# Side-chain replacements in a minibinder against a DUF4833 domain-containing protein

The starting design was a 76-residue minibinder that laid three helices and a long loop across its target, a DUF4833 domain-containing protein from the Bacteroidota/Chlorobiota group. All structures were computer models, and all effects on binding were predicted from them rather than measured.

Target sequence: MRKLFIIVSAILMSTGVFSQPKNYPVPPETKKRLFFIQRNHNENTVIYDTNFDKNGNLIESNPVDVYWIRYQEQEQRMELRAIERRFAFGGKCEKLESNPEYYLLKLAATDKKKLLLKQTSPFKAAIYTKINNKMSVLHHMYIFADNSGIKPTVIYIELFGKDIKTGQKTYEKLINP

Starting design: GMTEAELMKFLDESSSSDSLAYVPLRSPEGQAEFRRMKREQVEEMKRELKEKGLPPKTDSQLRAEILHDLFGIPIQ

Computed backbone of the complex, before any changes:
Amino acid sequence: MRKLFIIVSAILMSTGVFSQPKNYPVPPETKKRLFFIQRNHNENTVIYDTNFDKNGNLIESNPVDVYWIRYQEQEQRMELRAIERRFAFGGKCEKLESNPEYYLLKLAATDKKKLLLKQTSPFKAAIYTKINNKMSVLHHMYIFADNSGIKPTVIYIELFGKDIKTGQKTYEKLINP
Amino acid sequence: GMTEAELMKFLDESSSSDSLAYVPLRSPEGQAEFRRMKREQVEEMKRELKEKGLPPKTDSQLRAEILHDLFGIPIQ
């Protein structure tokens, strides 16, 4: 008997937001901000920023800056350790040959969603991805994992963004396949 | 170049993997690399403690801290 896969579309009801019971700090908005990742483990947040040169052009050899804000501690910026970059939060960018204004951002930990980086103006860029069947600018992700055992298991991922055509908020919850 | 419709199709493509494991840990090569990098990170953390004049920690304690930050595994 094949399992029924239940795809939960975005629920635009106040009860849908209740899947995030913690009142986490929200990182300040900046021009270079692409998105951030929050996790159910604690308030420490992984920040993804664009690297720009002095003229406001994306640095193609190293387009994304990834670091911690340690909200669980003193809210200090902290560099990712090499193991964290390699196995969880690092991002590698590859120019998309068919549309070279885009870079494919590959996260170390997951390949469940494709993320496209594009510079939109001097000192400004965005991550584009599909959220609830709409091309959206990504704002942040929330990862809920079961951390009670030795082997962590992702239970669900939530994506938050804005529709590029309408500017309306978009939301998608990805639960196991 | 790809049209908008083709970009949407490209973005719609998802991983066909049944594994919930983190991508680099899905292979034996990645698992071996992870074990090696854990050892290297433990040694780096020992040097950091010494440089800061802080009390030393055991390998087991340092591995637990690494896994806690990386995966959220409880230290206790």

On the binder's first helix, Phe10 and Leu11 lay against a target patch that included Leu96, Leu116 and Met135. The loop crossed target Ala109 to Asp111, the second helix covered target Arg81 to Phe87, and the third reached target Arg39, Arg70 and Glu84. Each variant was made from, and compared with, the best design so far, called the parent.

(1) Phe10→Tyr, Ser14→Thr, Asp69→Ser and Pro74→Ile together ranked about level with the starting design, which remained the parent. In a shifted pose, Tyr10 kept the backbone hydrogen bond to target Lys114 but left target Leu104. Ser69 gave up a salt bridge to target Arg70 while turning a like-charge approach to target Glu84 into a hydrogen bond, so gains and losses may have cancelled.

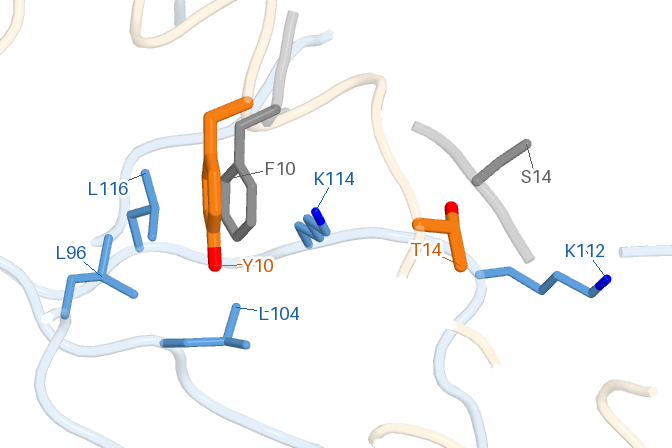
Phe10→Tyr and Ser14→Thr near target Leu96, Leu104 and Lys114, with old side chains gray, new ones orange and target residues blue. Each close-up shows one of several predicted models, with close polar atoms joined by dashes; a bond that most other predictions lack is treated as absent in the text.

(2) The variant with Gly1→Asn, Met8→Gln, Met37→Gln and Gly72→His ranked far worse. Met37 had rested on target Ala82, Ile83, Arg86 and Phe87, whereas glutamine reached only Ile83 and Phe87. Gln8 likewise lost target Lys130. Exchanging nonpolar methionines for amides probably cost more than the new hydrogen bonds of binder His72 returned.

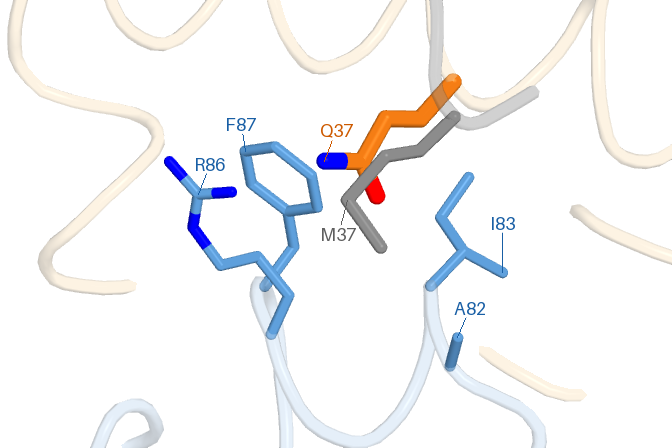
Met37→Gln beside target Ala82, Ile83, Arg86 and Phe87.

(3) Tyr22→Lys, Glu33→Asp, Lys38→Pro and Gln41→Met also ranked far worse. The original residues had met target Ala109, Arg86 and Arg81, among others, but the variant could not be placed reliably, so its contacts were unknown. Proline lacks the backbone hydrogen that a helix needs and may have disrupted the binder's second helix.

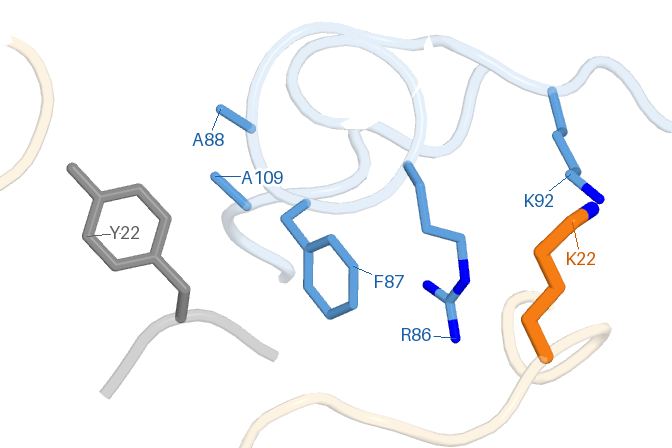
Tyr22→Lys near target Ala88 and Ala109, with the variant laid onto the parent's pose.

(4) Combining Tyr22→Pro, Arg39→Glu, Gln41→Asp and Met45→Arg gave a design that ranked better and became the parent. Where Gln41 had simply rested against target Arg81, Asp41 formed a salt bridge with it and also reached target Ile83. That pairing plausibly helped, although no variant isolated it. Binder Arg45 brought a like charge near the same arginine, Pro22 made less contact than the tyrosine had, and Glu39 had no lasting partner.

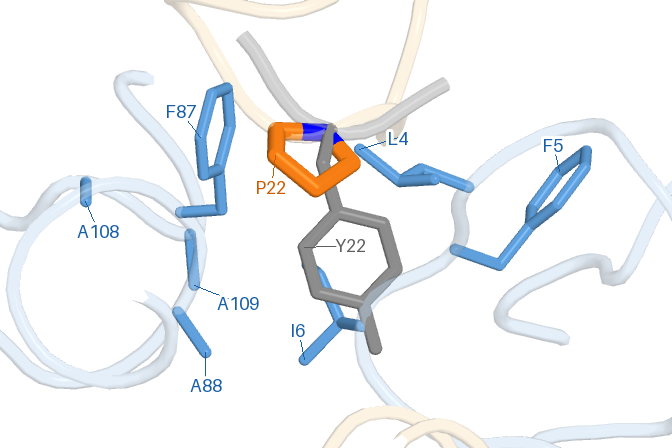
Tyr22→Pro near target Phe87, Ala88, Ala108 and Ala109.

(5) Leu20→Gln, Asp41→Pro, Arg45→Pro and Asp69→Glu ranked worse than the new parent. The longer Glu69 formed salt bridges with both Arg39 and Arg70 of the target, but Pro41 lost the bridge to target Arg81 and the pose moved. That loss, or strain from two prolines in one helix, may have outweighed the gain.

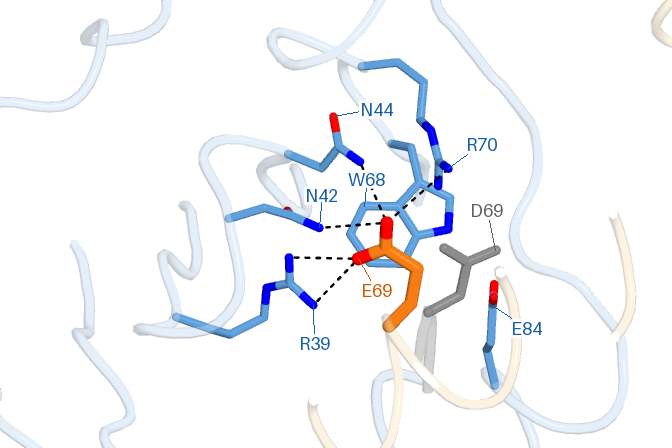
Asp69→Glu among target Arg39, Asn42, Asn44, Trp68 and Arg70.

(6) With Ser15→Lys, Asp18→Trp, Phe34→Val and Glu48→Arg, the design ranked worse. Trp18 spread over target Lys106 and Asp111 to Lys114, but Lys15 lost the hydrogen bond to target Asp111, and the small Val34 no longer reached target Ile83. Arg48 faced target Arg81 with a positive charge where there had been a salt bridge, a likely penalty.

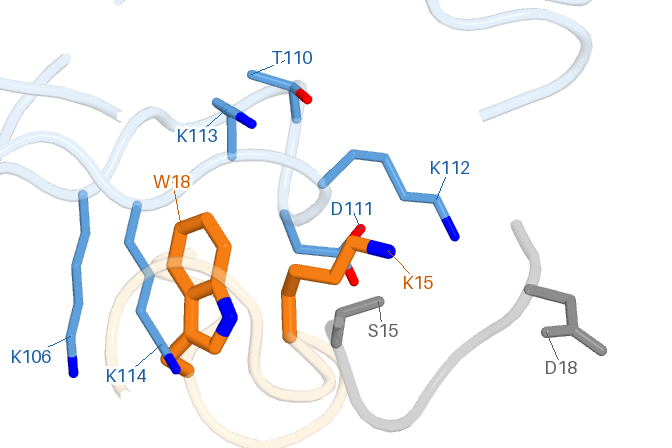
Asp18→Trp and Ser15→Lys near target Lys106, Asp111 and Lys112, with the parent laid onto the variant's pose.

(7) A variant carrying Glu13→Gln, Leu25→Glu, Glu33→Leu and Leu70→His ranked far worse. Gln13 and Leu33 lost salt bridges to target Lys114 and Arg86, respectively, although Glu25 took over the latter. His70 hydrogen-bonded to target Glu84 but gave up leucine's contact with target Ile83 and its backbone bond to target Arg39, suggesting a less securely seated third helix.

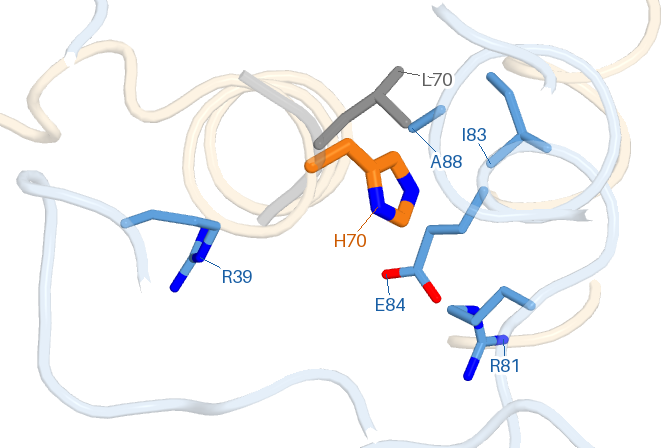
Leu70→His beside target Arg39, Ile83 and Glu84.

(8) Met8→Lys, Glu33→Lys and Arg45→Leu produced a far worse ranking. Lys8 kept target Met135 but withdrew from target Lys130 and Lys134, while Lys33 lost both Arg86 and Phe87 of the target. Each new lysine had been placed by positively charged residues, so repulsion was a likely cause. The binder also shifted, and its Asp41 lost the bridge to target Arg81.

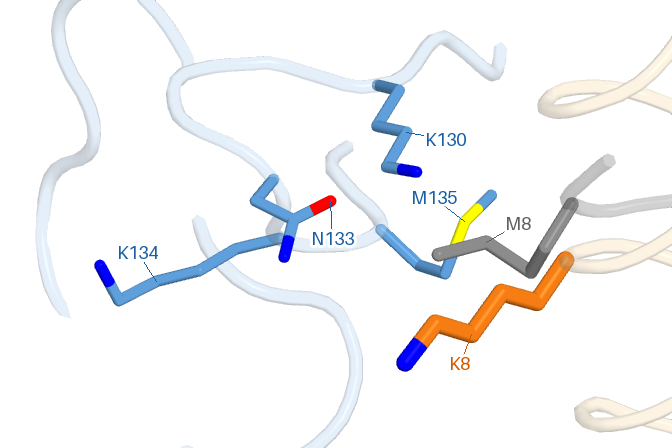
Met8→Lys near target Lys130, Lys134 and Met135.

(9) Gly1→Gln, Ser15→Asp and Pro22→Tyr left the ranking essentially unchanged, and the parent was retained. Asp15 lost serine's hydrogen bond to target Asp111. The restored Tyr22 lay against target Ala109, and binder Val23 regained its backbone bond to that alanine, perhaps in compensation.

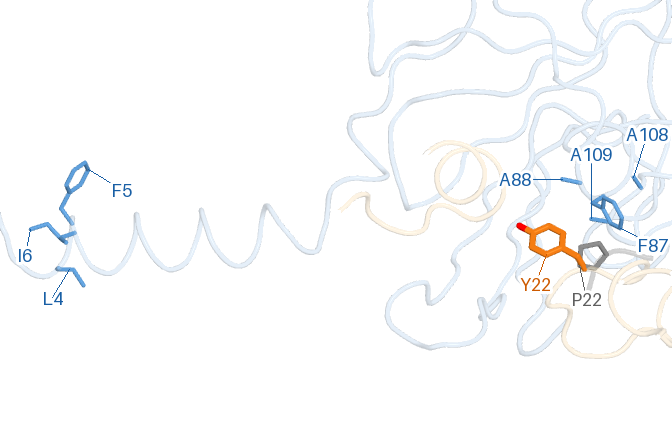
Pro22→Tyr near target Phe87, Ala108 and Ala109.

(10) The combination of Leu7→Lys, Glu48→Pro and Phe71→Leu ranked worse. Lys7 added a hydrogen bond to target Tyr102, and Leu71 settled against target Pro152. Pro48, however, lost the salt bridge to target Arg81 and may have distorted its own helix, making it the likeliest liability.

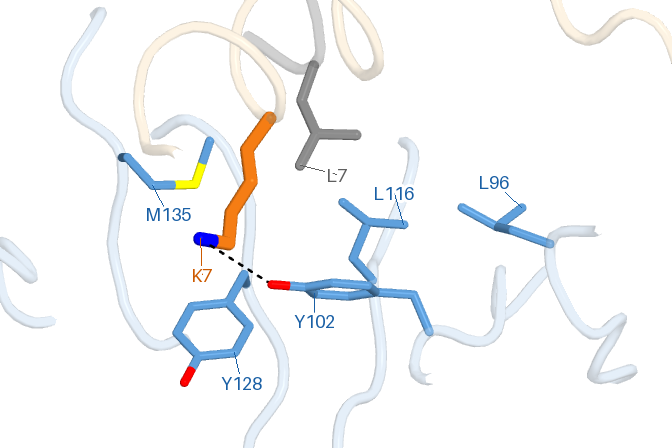
Leu7→Lys among target Tyr102, Leu116 and Met135.

(11) Val23→Pro, Arg63→Glu and Glu65→Ile ranked better, and all three were carried forward in a new parent. Pro23 stayed against target Thr110 and Asp111 without valine's backbone bond to target Ala108, and binder Pro22 gained contact with target Ala109. Binder positions 63 and 65 had no stable target partner before or after. The contacts did not readily explain the improvement, though consecutive prolines may have stiffened the loop.

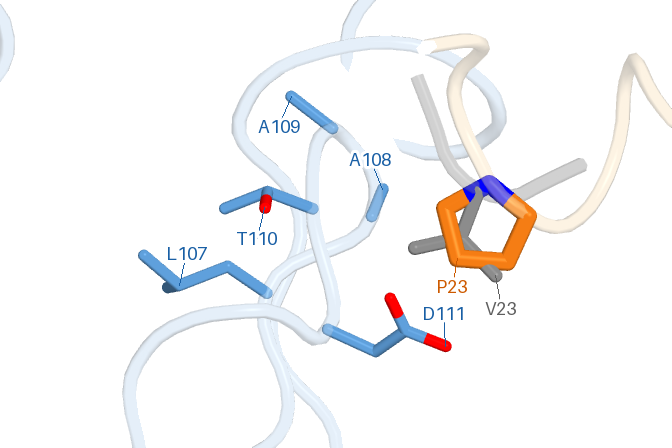
Val23→Pro beside target Ala108, Thr110 and Asp111.

(12) Asp18→Asn, Ser27→Thr and Glu44→Lys ranked about the same as this parent and were not kept. With either side chain, binder position 18 only grazed target Lys112, position 44 only grazed target Arg81, and position 27 made no lasting contact. Such peripheral placement probably explained why even a charge reversal was tolerated.

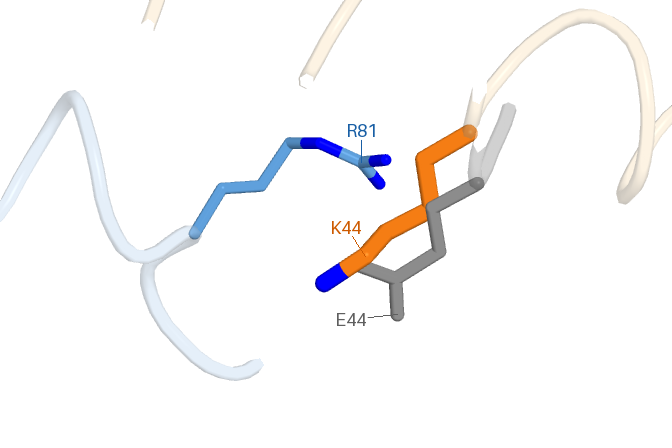
Glu44→Lys near target Arg81.

(13) When Asp18→Asn and Ser27→Thr came with Pro24→Glu, the ranking again held level and the parent stood. Pro24 had lain against target Arg86 and Phe87; glutamate kept the phenylalanine contact and formed a salt bridge with the arginine. The extra bridge brought no evident benefit, possibly because binder Glu33 already paired with that charge.

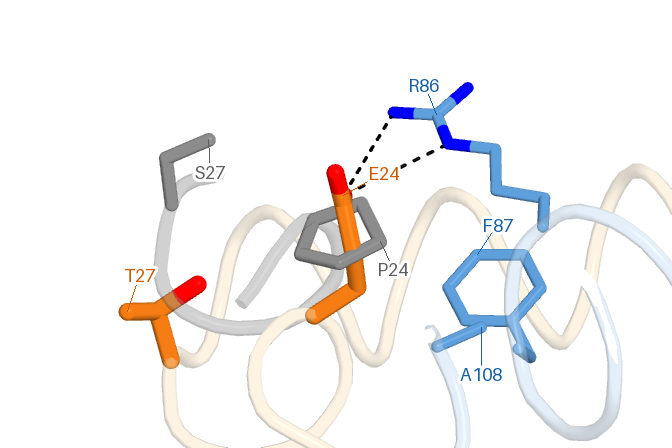
Pro24→Glu and Ser27→Thr with target Arg86 and Phe87.

(14) Pro22→Gly, Glu44→Lys, Arg45→Lys and Leu70→Phe ranked far worse. Phe70 kept leucine's contacts and added target Phe87 and Ala88, but the pose changed. Lys45 left target Arg81, Gly22 left target Ala109, and the loop lost hydrogen bonds to target Asp111 and Lys112. A more flexible loop or a bulky ring displacing the binder could have been responsible.

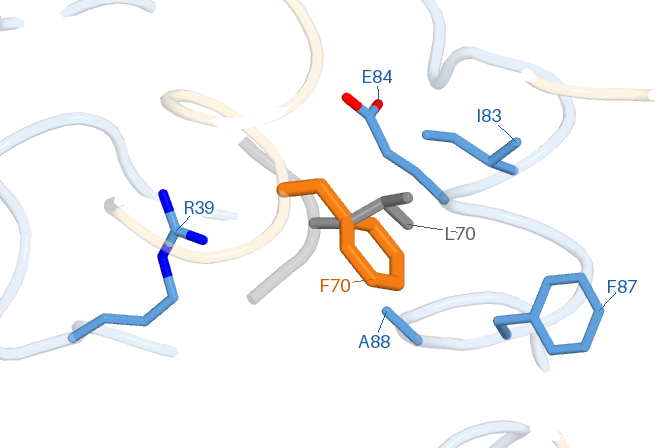
Leu70→Phe among target Ile83, Glu84, Phe87 and Ala88.

(15) The design bearing Phe10→Met, Glu13→Met, Phe34→Leu and Phe71→Ala likewise ranked far worse. The binder moved, both new methionines lacked their predecessors' backbone bonds to target Lys114, and Met10 lost target Leu104. Leu34, like valine earlier, kept target Phe87 but not Ile83. Binder Phe71 had made only marginal contact, so the other two rings probably mattered more.

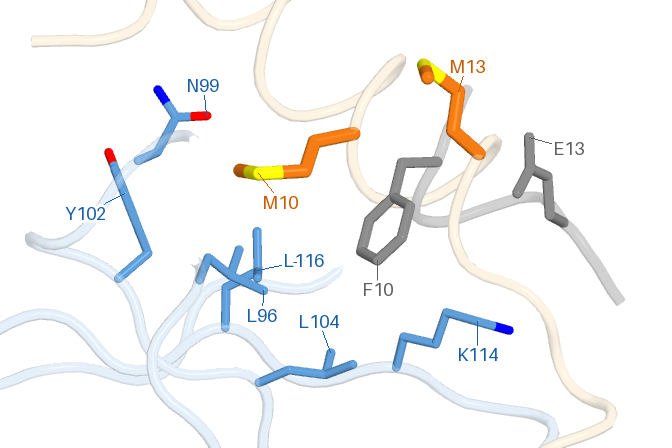
Phe10→Met and Glu13→Met near target Leu96, Leu104 and Lys114.

(16) Ala21→Asp, Pro22→Tyr, Pro23→Ala and Arg45→Met ranked worse. Asp21 gained hydrogen bonds to target Val154 and Asn176, and Tyr22 covered more surface. Ala23 bonded to the backbone of target Ala109 but left target Thr110 and Asp111, and binder Ser15 and Arg26 lost their polar links to that aspartate. The loop seemed to have traded its established hold for a less useful one.

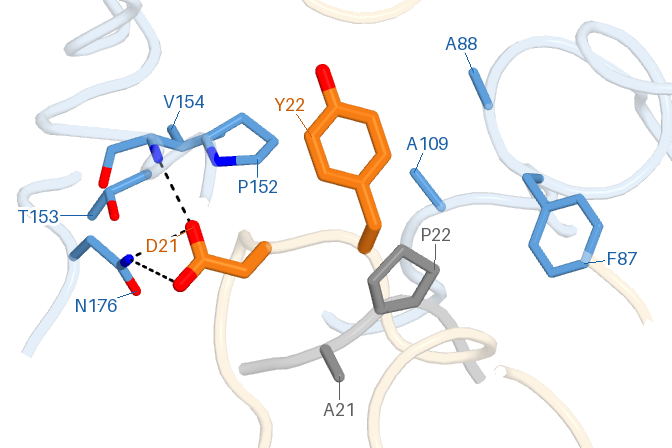
Pro22→Tyr and Ala21→Asp near target Ala109, Pro152, Val154 and Asn176.

(17) Glu4→Phe, Leu25→Lys and Glu48→Ala gave another worse ranking. Phe4 exchanged a salt bridge with target Lys165 for packing against that lysine and target Met135, while Lys25 stayed on target Phe87. Ala48 lost the bridge to target Arg81. Binder Glu44 took it up, apparently without making good the combined losses.

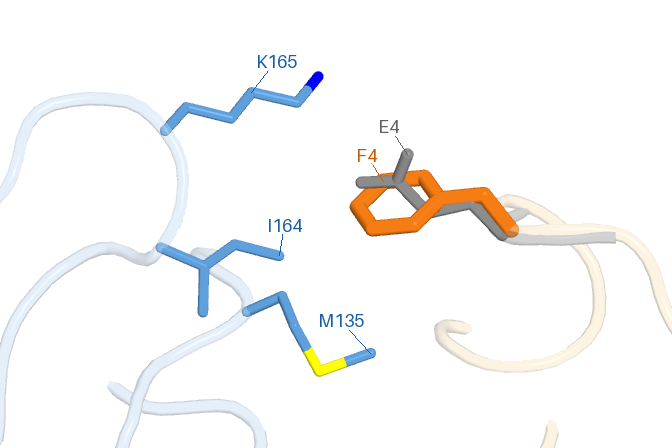
Glu4→Phe beside target Met135, Ile164 and Lys165.

(18) Asp12→Ser, Glu33→Asp and Glu44→Asp ranked on a par with the parent, which was kept. Ser12 replaced a salt bridge to target Lys130 with a hydrogen bond. Asp33 lost glutamate's packing but still paired with target Arg86. This suggested that charge mattered more than length there, and that the same replacement had not driven the outcome of variant 3.

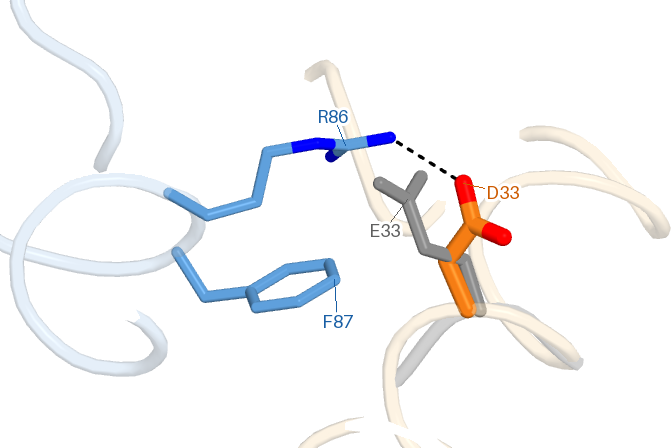
Glu33→Asp beside target Arg86 and Phe87.

The best design overall was variant 11, which ranked better than the start and had a confidently predicted interface. It carried Tyr22→Pro, Arg39→Glu, Gln41→Asp and Met45→Arg from variant 4, together with Val23→Pro, Arg63→Glu and Glu65→Ile.

Final design: GMTEAELMKFLDESSSSDSLAPPPLRSPEGQAEFRRMKEEDVEERKRELKEKGLPPKTDSQLEAIILHDLFGIPIQ

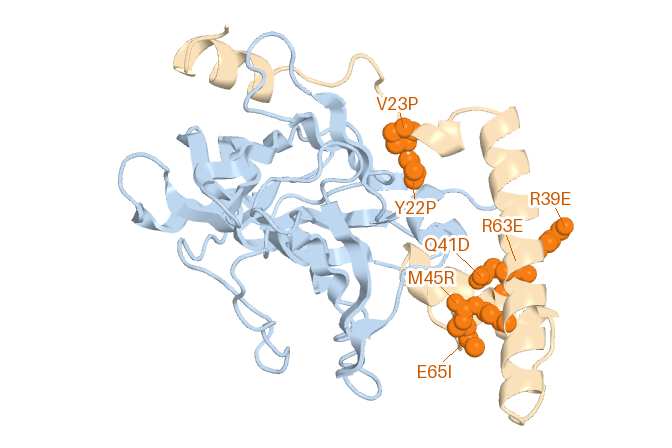
The final complex, with the target pale blue, the binder pale orange and side chains that differ from the start as orange spheres.

Because replacements always came in groups, the preferences of single positions remained inferences. The predictions favored a binder that covered the target's nonpolar patches and set acids against the neighboring arginines. On the first helix, this meant an aromatic residue at position 10 by target Leu96 and Lys114, with nonpolar Met8 and the never-varied Leu11 by target Met135. Around target Ile83 and Phe87, it meant binder Phe34, Met37 and Leu70. Acids were favored at binder position 33, facing target Arg86, and at positions 41 and 48, facing target Arg81. The preferred loop had prolines at 22 and 23 and stayed close to target Ala109 through Asp111, although tyrosine at 22 was tolerated.

The predictions disfavored variants with prolines in the second helix, polar residues at binder positions 8 or 37, smaller side chains at 34, rings at 70, or no acid at 33 or 48. New contacts elsewhere did not make up for those changes in predicted binding.